# Substitutions in a minibinder against a DUF3515 family protein

The starting design, a 93-residue minibinder, had no reliably predicted position on its target, a DUF3515 family protein from Pseudokineococcus. All structures here were modeled, and every effect on binding should be read as a prediction drawn from them.

Target sequence: MTGTAPRRRALVAATALLLLPGCGGSPVAAPAAPEAADPGCASVLVLVREVDELAGLPRVASTGQSTAAWASPDRSEQVVLRCGVDLPGPTTDACLSVDGVDWVASDAEASPPWTTYGRAPATQVAVTGDLTAADVLPGLGGAVEALEARRSCS

Starting binder sequence: SLKKEALKIIKSSSGIDIDVEDDDISISDFKKYVLEYISYLVNKYDIFNASEYDDDLLELYKIVMNDDDDDEEKFLKKVLKIIEKLASFVSNN

Structure prediction before any mutation:
């Protein structure tokens, strides 16, 4: 019965230290886009750092300039944002309007990746897992609207 | 000059291609260099998990984007002070 209470308190304190938020995990690989250094990308990236959670996923570190990521702990679900991609042309397939922001999707079913339309520099959003445009794009409008729309899908 | 001093720090800490000896860099172009620097720093801080600088990055962005009519010298002093703080972290990592 030798001092069990002090050991239990010390163990609780050690357990509390183990609960420190230190799980940054590995950065998500996100290659920088060709125009990642465009000054307009600073506007997008500064504001997107305010988005701590997207589609139920926490924000995590990403590797490339002017990129951002949200991911599950095991990285099986990811959202990767890259500012400075090539501008989508007017002949691209599907256009979505989400809260006043136009995106070009990969097909008529709104498949990712999604790329902002009518704003320069363009921002591309890619997904790993079964996340939809409705899960993801509403959370990003505040950041991408920092760049003025010069065109719309119509 | 304060503008030149800030641009030297940006160039040395990030490698952004700036002709720091060009005395004709306008405030508009200076702001573009600062914005490019901000985009560089965001991912640097992500890699080093240094989110405690998020408020300073946001403040620098707001100062650069603000249409407030502070005189140029007051503006440059604010920007230089924040850039020195942000660059100090990058230099140590």
């Amino acid at each position: 019965m030798t001092g069990t209470a002090p050991r239990r308190r010390a163990l609780v304190a050690a357990t509390a230290l183990l609960l420190l938020p230190g799980c940054g995990g590995s950065p998500v690989a996100a290659p920088a886009a060709p125009e990642a250094a465009d000054p307009g990308c600073a506007s997008v990236l500064v504001l997107v750092r305010e988005v701590d959670e997207l589609a139920g996923l926490p924000r995590v570190a990403s590797t490339g300039q002017s990129t951002a990521a949200w991911a599950s702990p095991d990285r099986s679900e990811q959202v990767v944002l890259r500012c400075g991609v090539d501008l989508p042309g007017p002949t691209t397939d599907a256009c979505l309007s989400v809260d006043g922001v136009d995106w070009v999707a990969s097909d008529a079913e709104a498949s990712p990746p999604w790329t902002t339309y009518g704003r320069a520099p363009a921002t591309q959003v890619a997904v790993t897992g079964d996340l939809t445009a409705a899960d993801v794009l509403p959370g990003l409008g505040g950041a991408v609207e920092a760049l003025e729309a010069r065109r719309s899908c119509s | 000059s304060l503008k030149k001093e800030a641009l030297k720090i940006i160039k040395s800490s990030s490698g952004i291609d700036i002709d720091v000896e060009d005395d004709d860099i306008s405030i508009s172009d200076f702001k573009k260099y600062v914005l490019e620097y901000i985009s560089y720093l965001v991912n640097k801080y992500d890699i080093f998990n240094a989110s405690e600088y998020d408020d300073d990055l946001l403040e620098l962005y707001k100062i650069v984007m603000n249409d407030d009519d502070d005189d140029e010298e007051k503006f440059l002093k604010k920007v230089l002070k924040i850039i020195e703080k942000l660059a100090s972290f990058v230099s140590n990592n």

Each mutant was compared with the parent sequence, meaning the best design up to that point. Substitutions were always in the binder and were carried forward only where stated.

## E36S/L58Y

Binder E36 in helix 2 and L58 in helix 3 began without assignable contacts. The mutant ranked far better and became the parent sequence. S36 hydrogen-bonded to the backbone of target A37 and, through its own backbone, to target Q65, while Y58 rested against target V46. A smaller residue beside the target's loops and a broader one against its helix may both have helped, but their contributions were not separated.

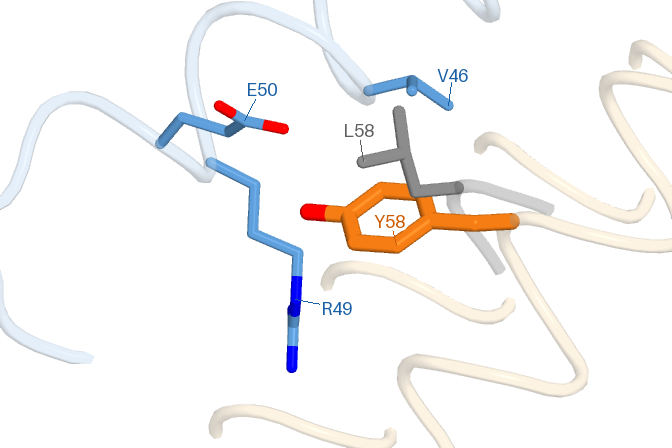
L58Y near target V46, R49 and E50, with the old side chain gray, the new one orange and target residues blue. Throughout, dashed lines are the polar contacts of just the one model drawn; some don't hold up in repeat predictions, and the text doesn't count them.

## L35M/Y58F

In helix 2, binder L35 lay against target P39 and A42, while binder Y58 touched target V46. This pair was inferior by the score. M35 and F58 kept the same partners, although binder Y40 lost contact with target Q65. Methionine's flexibility or the missing tyrosine hydroxyl could have mattered, but the contacts gave no clear explanation.

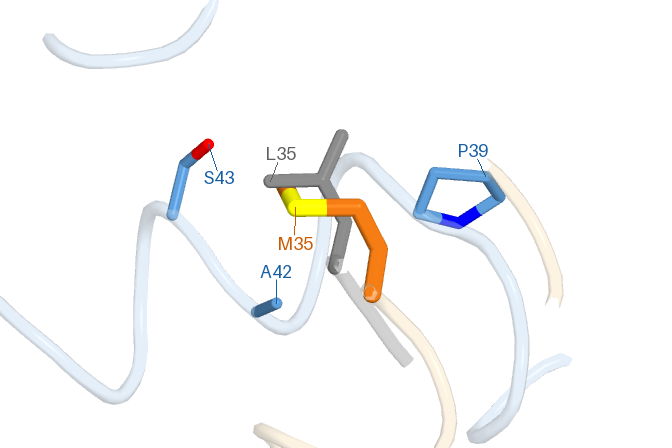
L35M with target P39, A42 and S43.

## D46Q/I47S

Binder loop residue D46 formed salt bridges with target R49 and R59 and touched target A61; its neighbor I47 met target P27. Replacing both produced a mutant that ranked far worse and could not be placed reliably. Loss of the nonpolar isoleucine may have unsettled the loop, though either substitution could have been responsible.

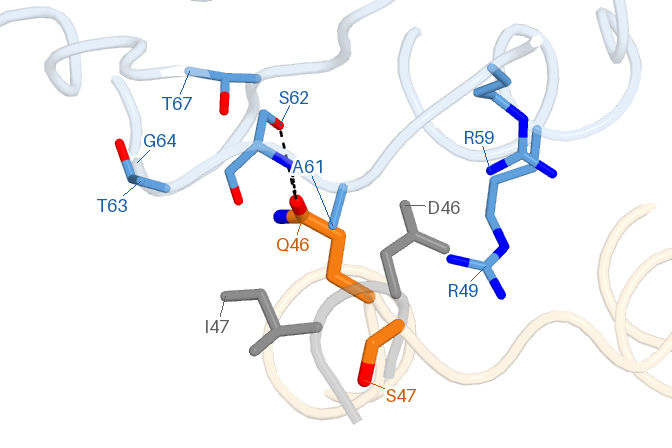
D46Q/I47S beside target R49, R59, A61 and S62.

## Y61H

Binder Y61, in helix 3, hydrogen-bonded to target S43 and lay across target S43 and V46. By the score, histidine was far inferior, and the predicted binding arrangement became uncertain. Its smaller, more polar ring probably covered this part of the target helix less well.

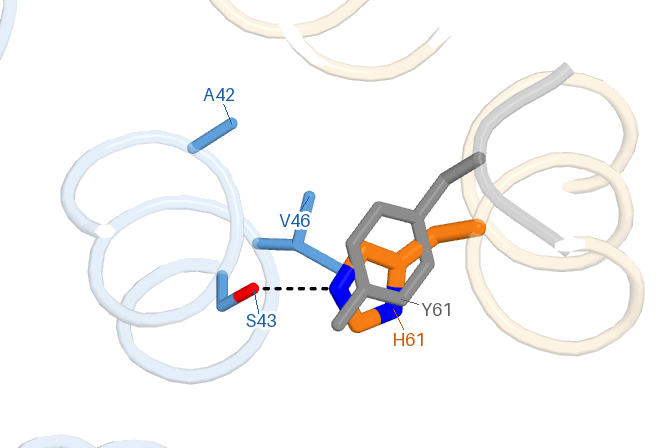
Y61H with target A42, S43 and V46.

## I38S/Y58E

Binder I38 in helix 2 contacted target A42, and binder Y58 contacted target V46. The mutant ranked far worse, with no dependable placement on the target. Both partners were nonpolar, so serine and charged glutamate were probably poor replacements, although neither was tested alone.

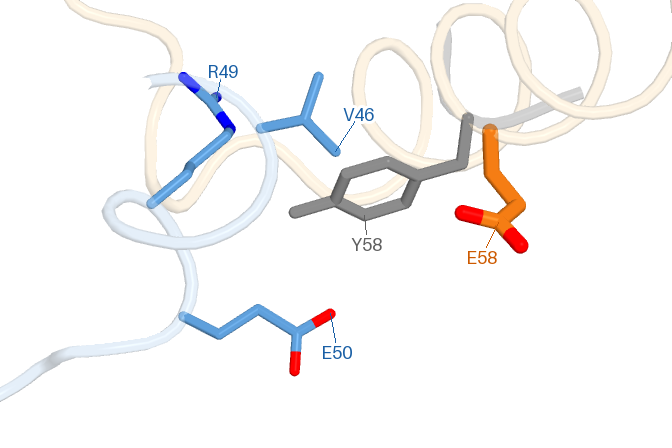
Y58E, overlaid on the parent's pose, near target V46, R49 and E50.

## Y58D/Y61I

These substitutions replaced both helix 3 tyrosines that touched target V46, including Y61 with its hydrogen bond to target S43. The result was far inferior by the score and lacked a well-defined interface. Aspartate would bring charge near a nonpolar surface, and isoleucine offers neither ring nor hydroxyl, so both plausibly contributed.

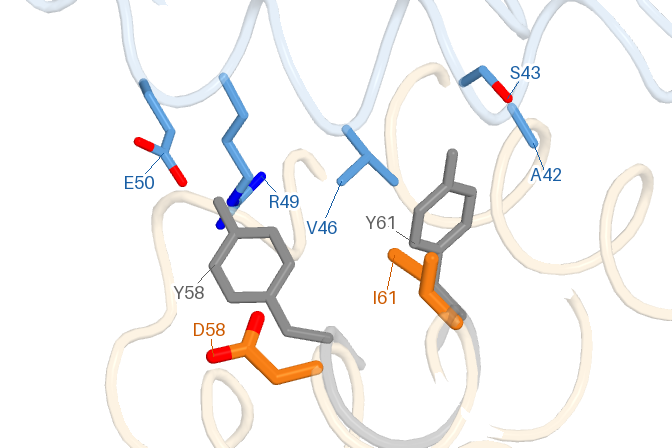
Y58D/Y61I, overlaid on the parent's pose, with target S43, V46 and R49.

## D46V/F48Q

In the binder loop, D46 paired with target R49 and R59 and touched target A61, whereas F48 had no persistent target partner. This mutant ranked better and became the parent sequence. The new valine lay along target R59, V60 and A61; Q48 made no lasting contact. Binder S39 gained a backbone-to-backbone hydrogen bond with target S66, while binder V42 lost its backbone bond to target R49 and binder N43 stopped touching target G64 and Q65. Nonpolar packing may have suited this site better than salt bridges, which carry a cost for shedding water.

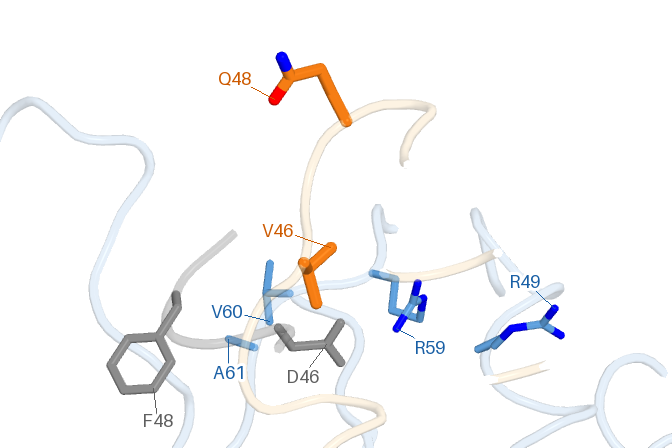
D46V/F48Q near target R49, R59, V60 and A61.

## Y40W/V46D

Binder Y40 in helix 2 leaned on target Q65, and binder V46 on target R59, V60 and A61. The double substitution ranked far worse, leaving no trustworthy arrangement. Tryptophan's bulk, the loss of valine's packing, or both could have been the cause.

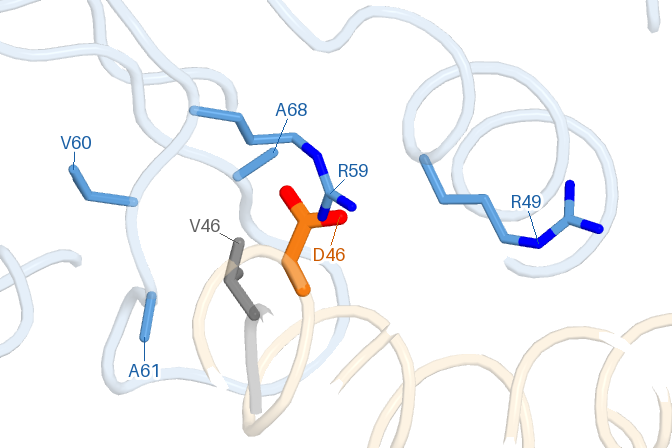
V46D, overlaid on the parent's pose, with target R49, R59, V60 and A61.

## V46D

Here only binder V46, which lay along target R59, V60 and A61, was changed. The mutant was far inferior by the score. Salt bridges to target R49 and R59 returned, as did the earlier contacts of binder V42 and N43, but packing against target V60 and the bond from binder S39 to target S66 disappeared. Because binder Q48 remained, this isolated valine's benefit and suggested that its fit mattered more than charge pairing.

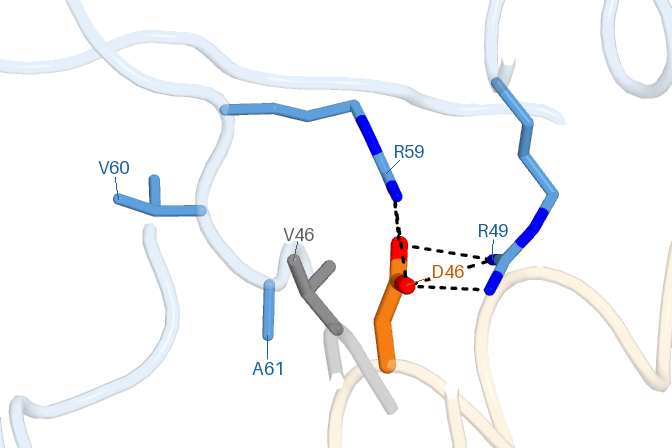
V46D beside target R49, R59, V60 and A61.

## S36L/N43F

In helix 2, binder S36 hydrogen-bonded to target Q65. Binder N43 bonded to target R59 and the backbones of target S62 and T67, and touched target A68. The mutant ranked far worse and had no settled position. Large nonpolar side chains probably crowded these target loops and could not replace side-chain hydrogen bonds, though their separate effects were unknown.

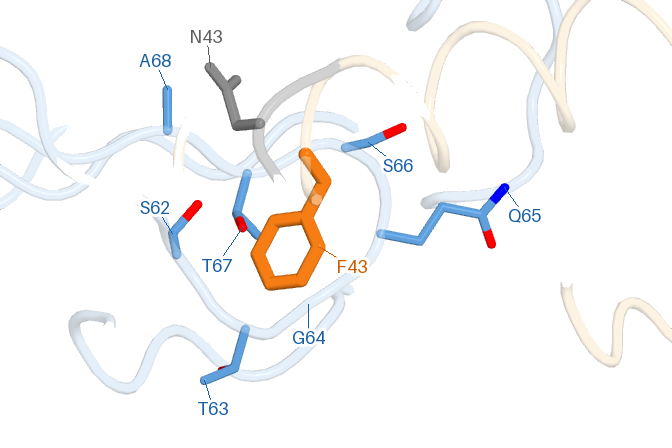
N43F, overlaid on the parent's pose, beside target S62 through A68.

## K32L/Y61N

Binder K32 in helix 2 rested on target P39, while binder Y61 engaged target S43 and V46. This combination proved far inferior by the score, and its contacts could not be assigned. Loss of the large aromatic ring was a likely cause, consistent with Y61H, but K32L may have contributed.

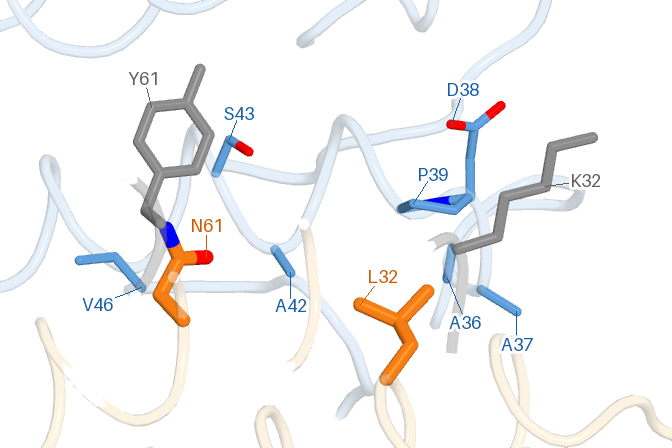
K32L/Y61N with target P39, A42, S43 and V46.

## N43S

Binder N43 hydrogen-bonded to target R59, S62 and T67 and contacted target A68. Serine was superior by the score, and this mutant became the parent sequence. Binder S43 kept the backbone pairing with target S62, added further bonding to it, hydrogen-bonded to the backbones of target G64, S66 and T67, and nestled against T67. Binder S39 exchanged its backbone bond to target S66 for packing, and binder Y40 left target Q65. The short hydroxyl-bearing side chain probably fitted this loop more closely than larger residues could.

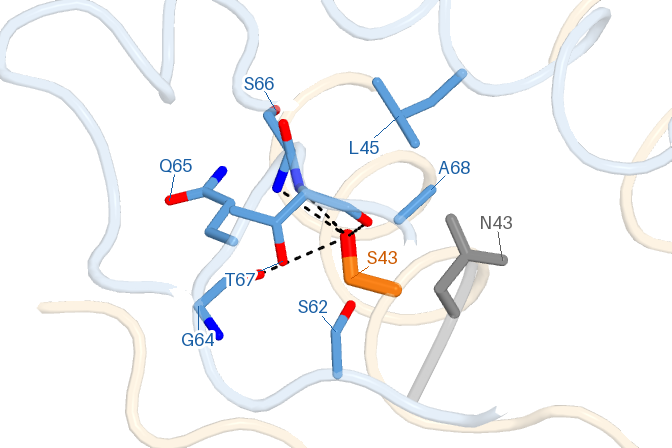
N43S with target S62, G64, S66 and T67.

## D24N/V42S

Binder loop residue D24 had no consistent target contact. Binder V42, in helix 2, touched target L45 and R49 and bonded through its backbone to target R59. The mutant ranked far worse. S42 retained those contacts, but binder S43 lost bonds to target S62 and G64, and binder Y58 lost contact with target R49. Binder Y40 and L57 gained contacts with target Q65 and R49, respectively. Weaker nonpolar packing at position 42 may have shifted the interface, though an effect of D24N was not excluded.

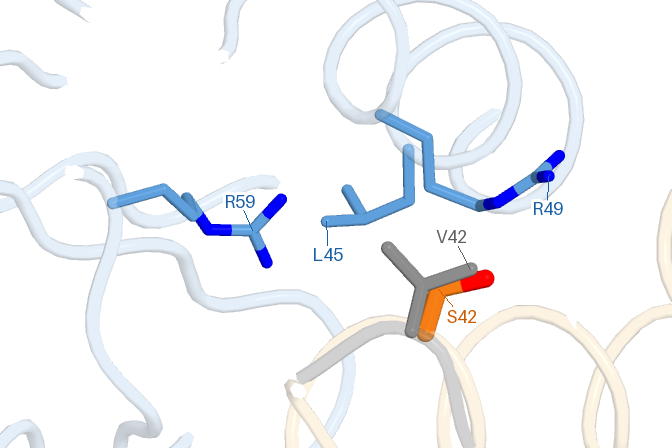
V42S near target L45, R49 and R59.

## V46D/Y61H

Binder V46 covered target R59, V60 and A61, and binder Y61 met target S43 and V46. By the score, the mutant was far inferior. D46 formed a salt bridge with target R59 and still touched target V60 and A61; H61 kept tyrosine's contacts and added target A42. Binder Y53 replaced Y58 against target R49. These contacts explained little, but each substitution had already ranked far worse alone.

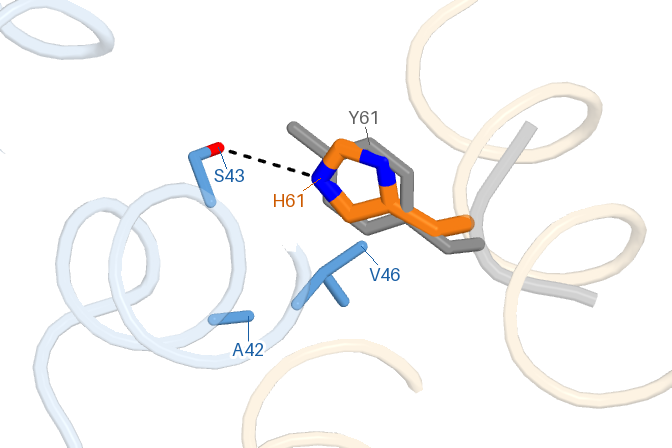
Y61H beside target A42, S43 and V46.

## Y61H/K78D

Binder Y61 contacted target S43 and V46, whereas K78 in binder helix 4 had no regular target partner. This mutant ranked worse. H61 touched target A42, S43 and V46 and preserved the hydrogen bond, D78 remained unengaged, and binder S43 lost a backbone bond to target S62. The penalty was milder than for Y61H alone, perhaps because the improved parent sequence tolerated histidine better, although K78D was not isolated.

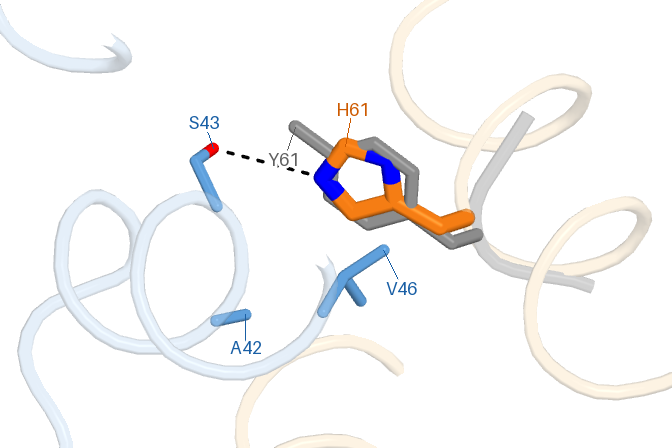
Y61H near target A42, S43 and V46.

## K31G/V46D

Binder K31 in helix 2 made no sustained target contact, while binder V46 lay against target R59, V60 and A61. The mutant was far inferior by the score. D46 touched only target A61. Binder S39, V42 and S43 lost interactions with target S66, R59 and S62, respectively, although binder S36 and Y40 gained ones with target A37 and Q65. Aspartate probably loosened the fit again, and glycine may have destabilized the helix.

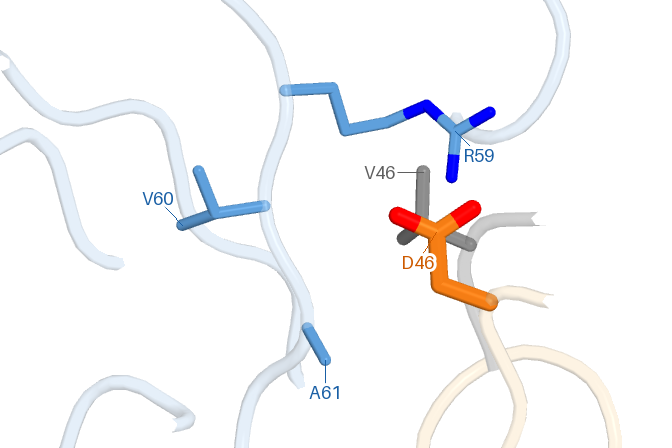
V46D with target R59, V60 and A61.

## Final design: E36S/N43S/D46V/F48Q/L58Y

The best design overall ranked far better than the starting one and had a confidently predicted interface.

Final binder sequence: SLKKEALKIIKSSSGIDIDVEDDDISISDFKKYVLSYISYLVSKYVIQNASEYDDDLYELYKIVMNDDDDDEEKFLKKVLKIIEKLASFVSNN

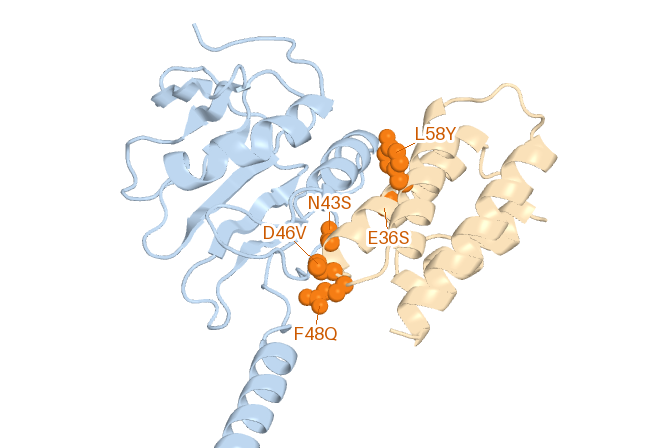
The final complex, with the target pale blue, the binder pale orange and side chains that differ from the start as orange spheres.

Along the target helix, the predictions favored nonpolar and aromatic coverage. Binder K32 and L35 covered target P39, L35 also met target A42, and binder V42 met target L45 and R49. Binder Y58 and Y61 shared target V46, with Y61 hydrogen-bonding to target S43, while binder D54 formed a salt bridge with target R49. Among these binder positions, only the preference for tyrosine over histidine at 61 was tested alone.

Along the target loop, the predictions favored small polar side chains on binder helix 2: S36 and S39 near target Q65 and S66, and especially binder S43 against the backbone from target S62 to T67. At binder position 46, they favored valine over aspartate despite the nearby target arginines.

The predictions disfavored bulky nonpolar residues at binder positions 36 and 43, serine at 38 and 42, acidic residues at 58, and smaller replacements for Y61, although most of that evidence came from paired substitutions.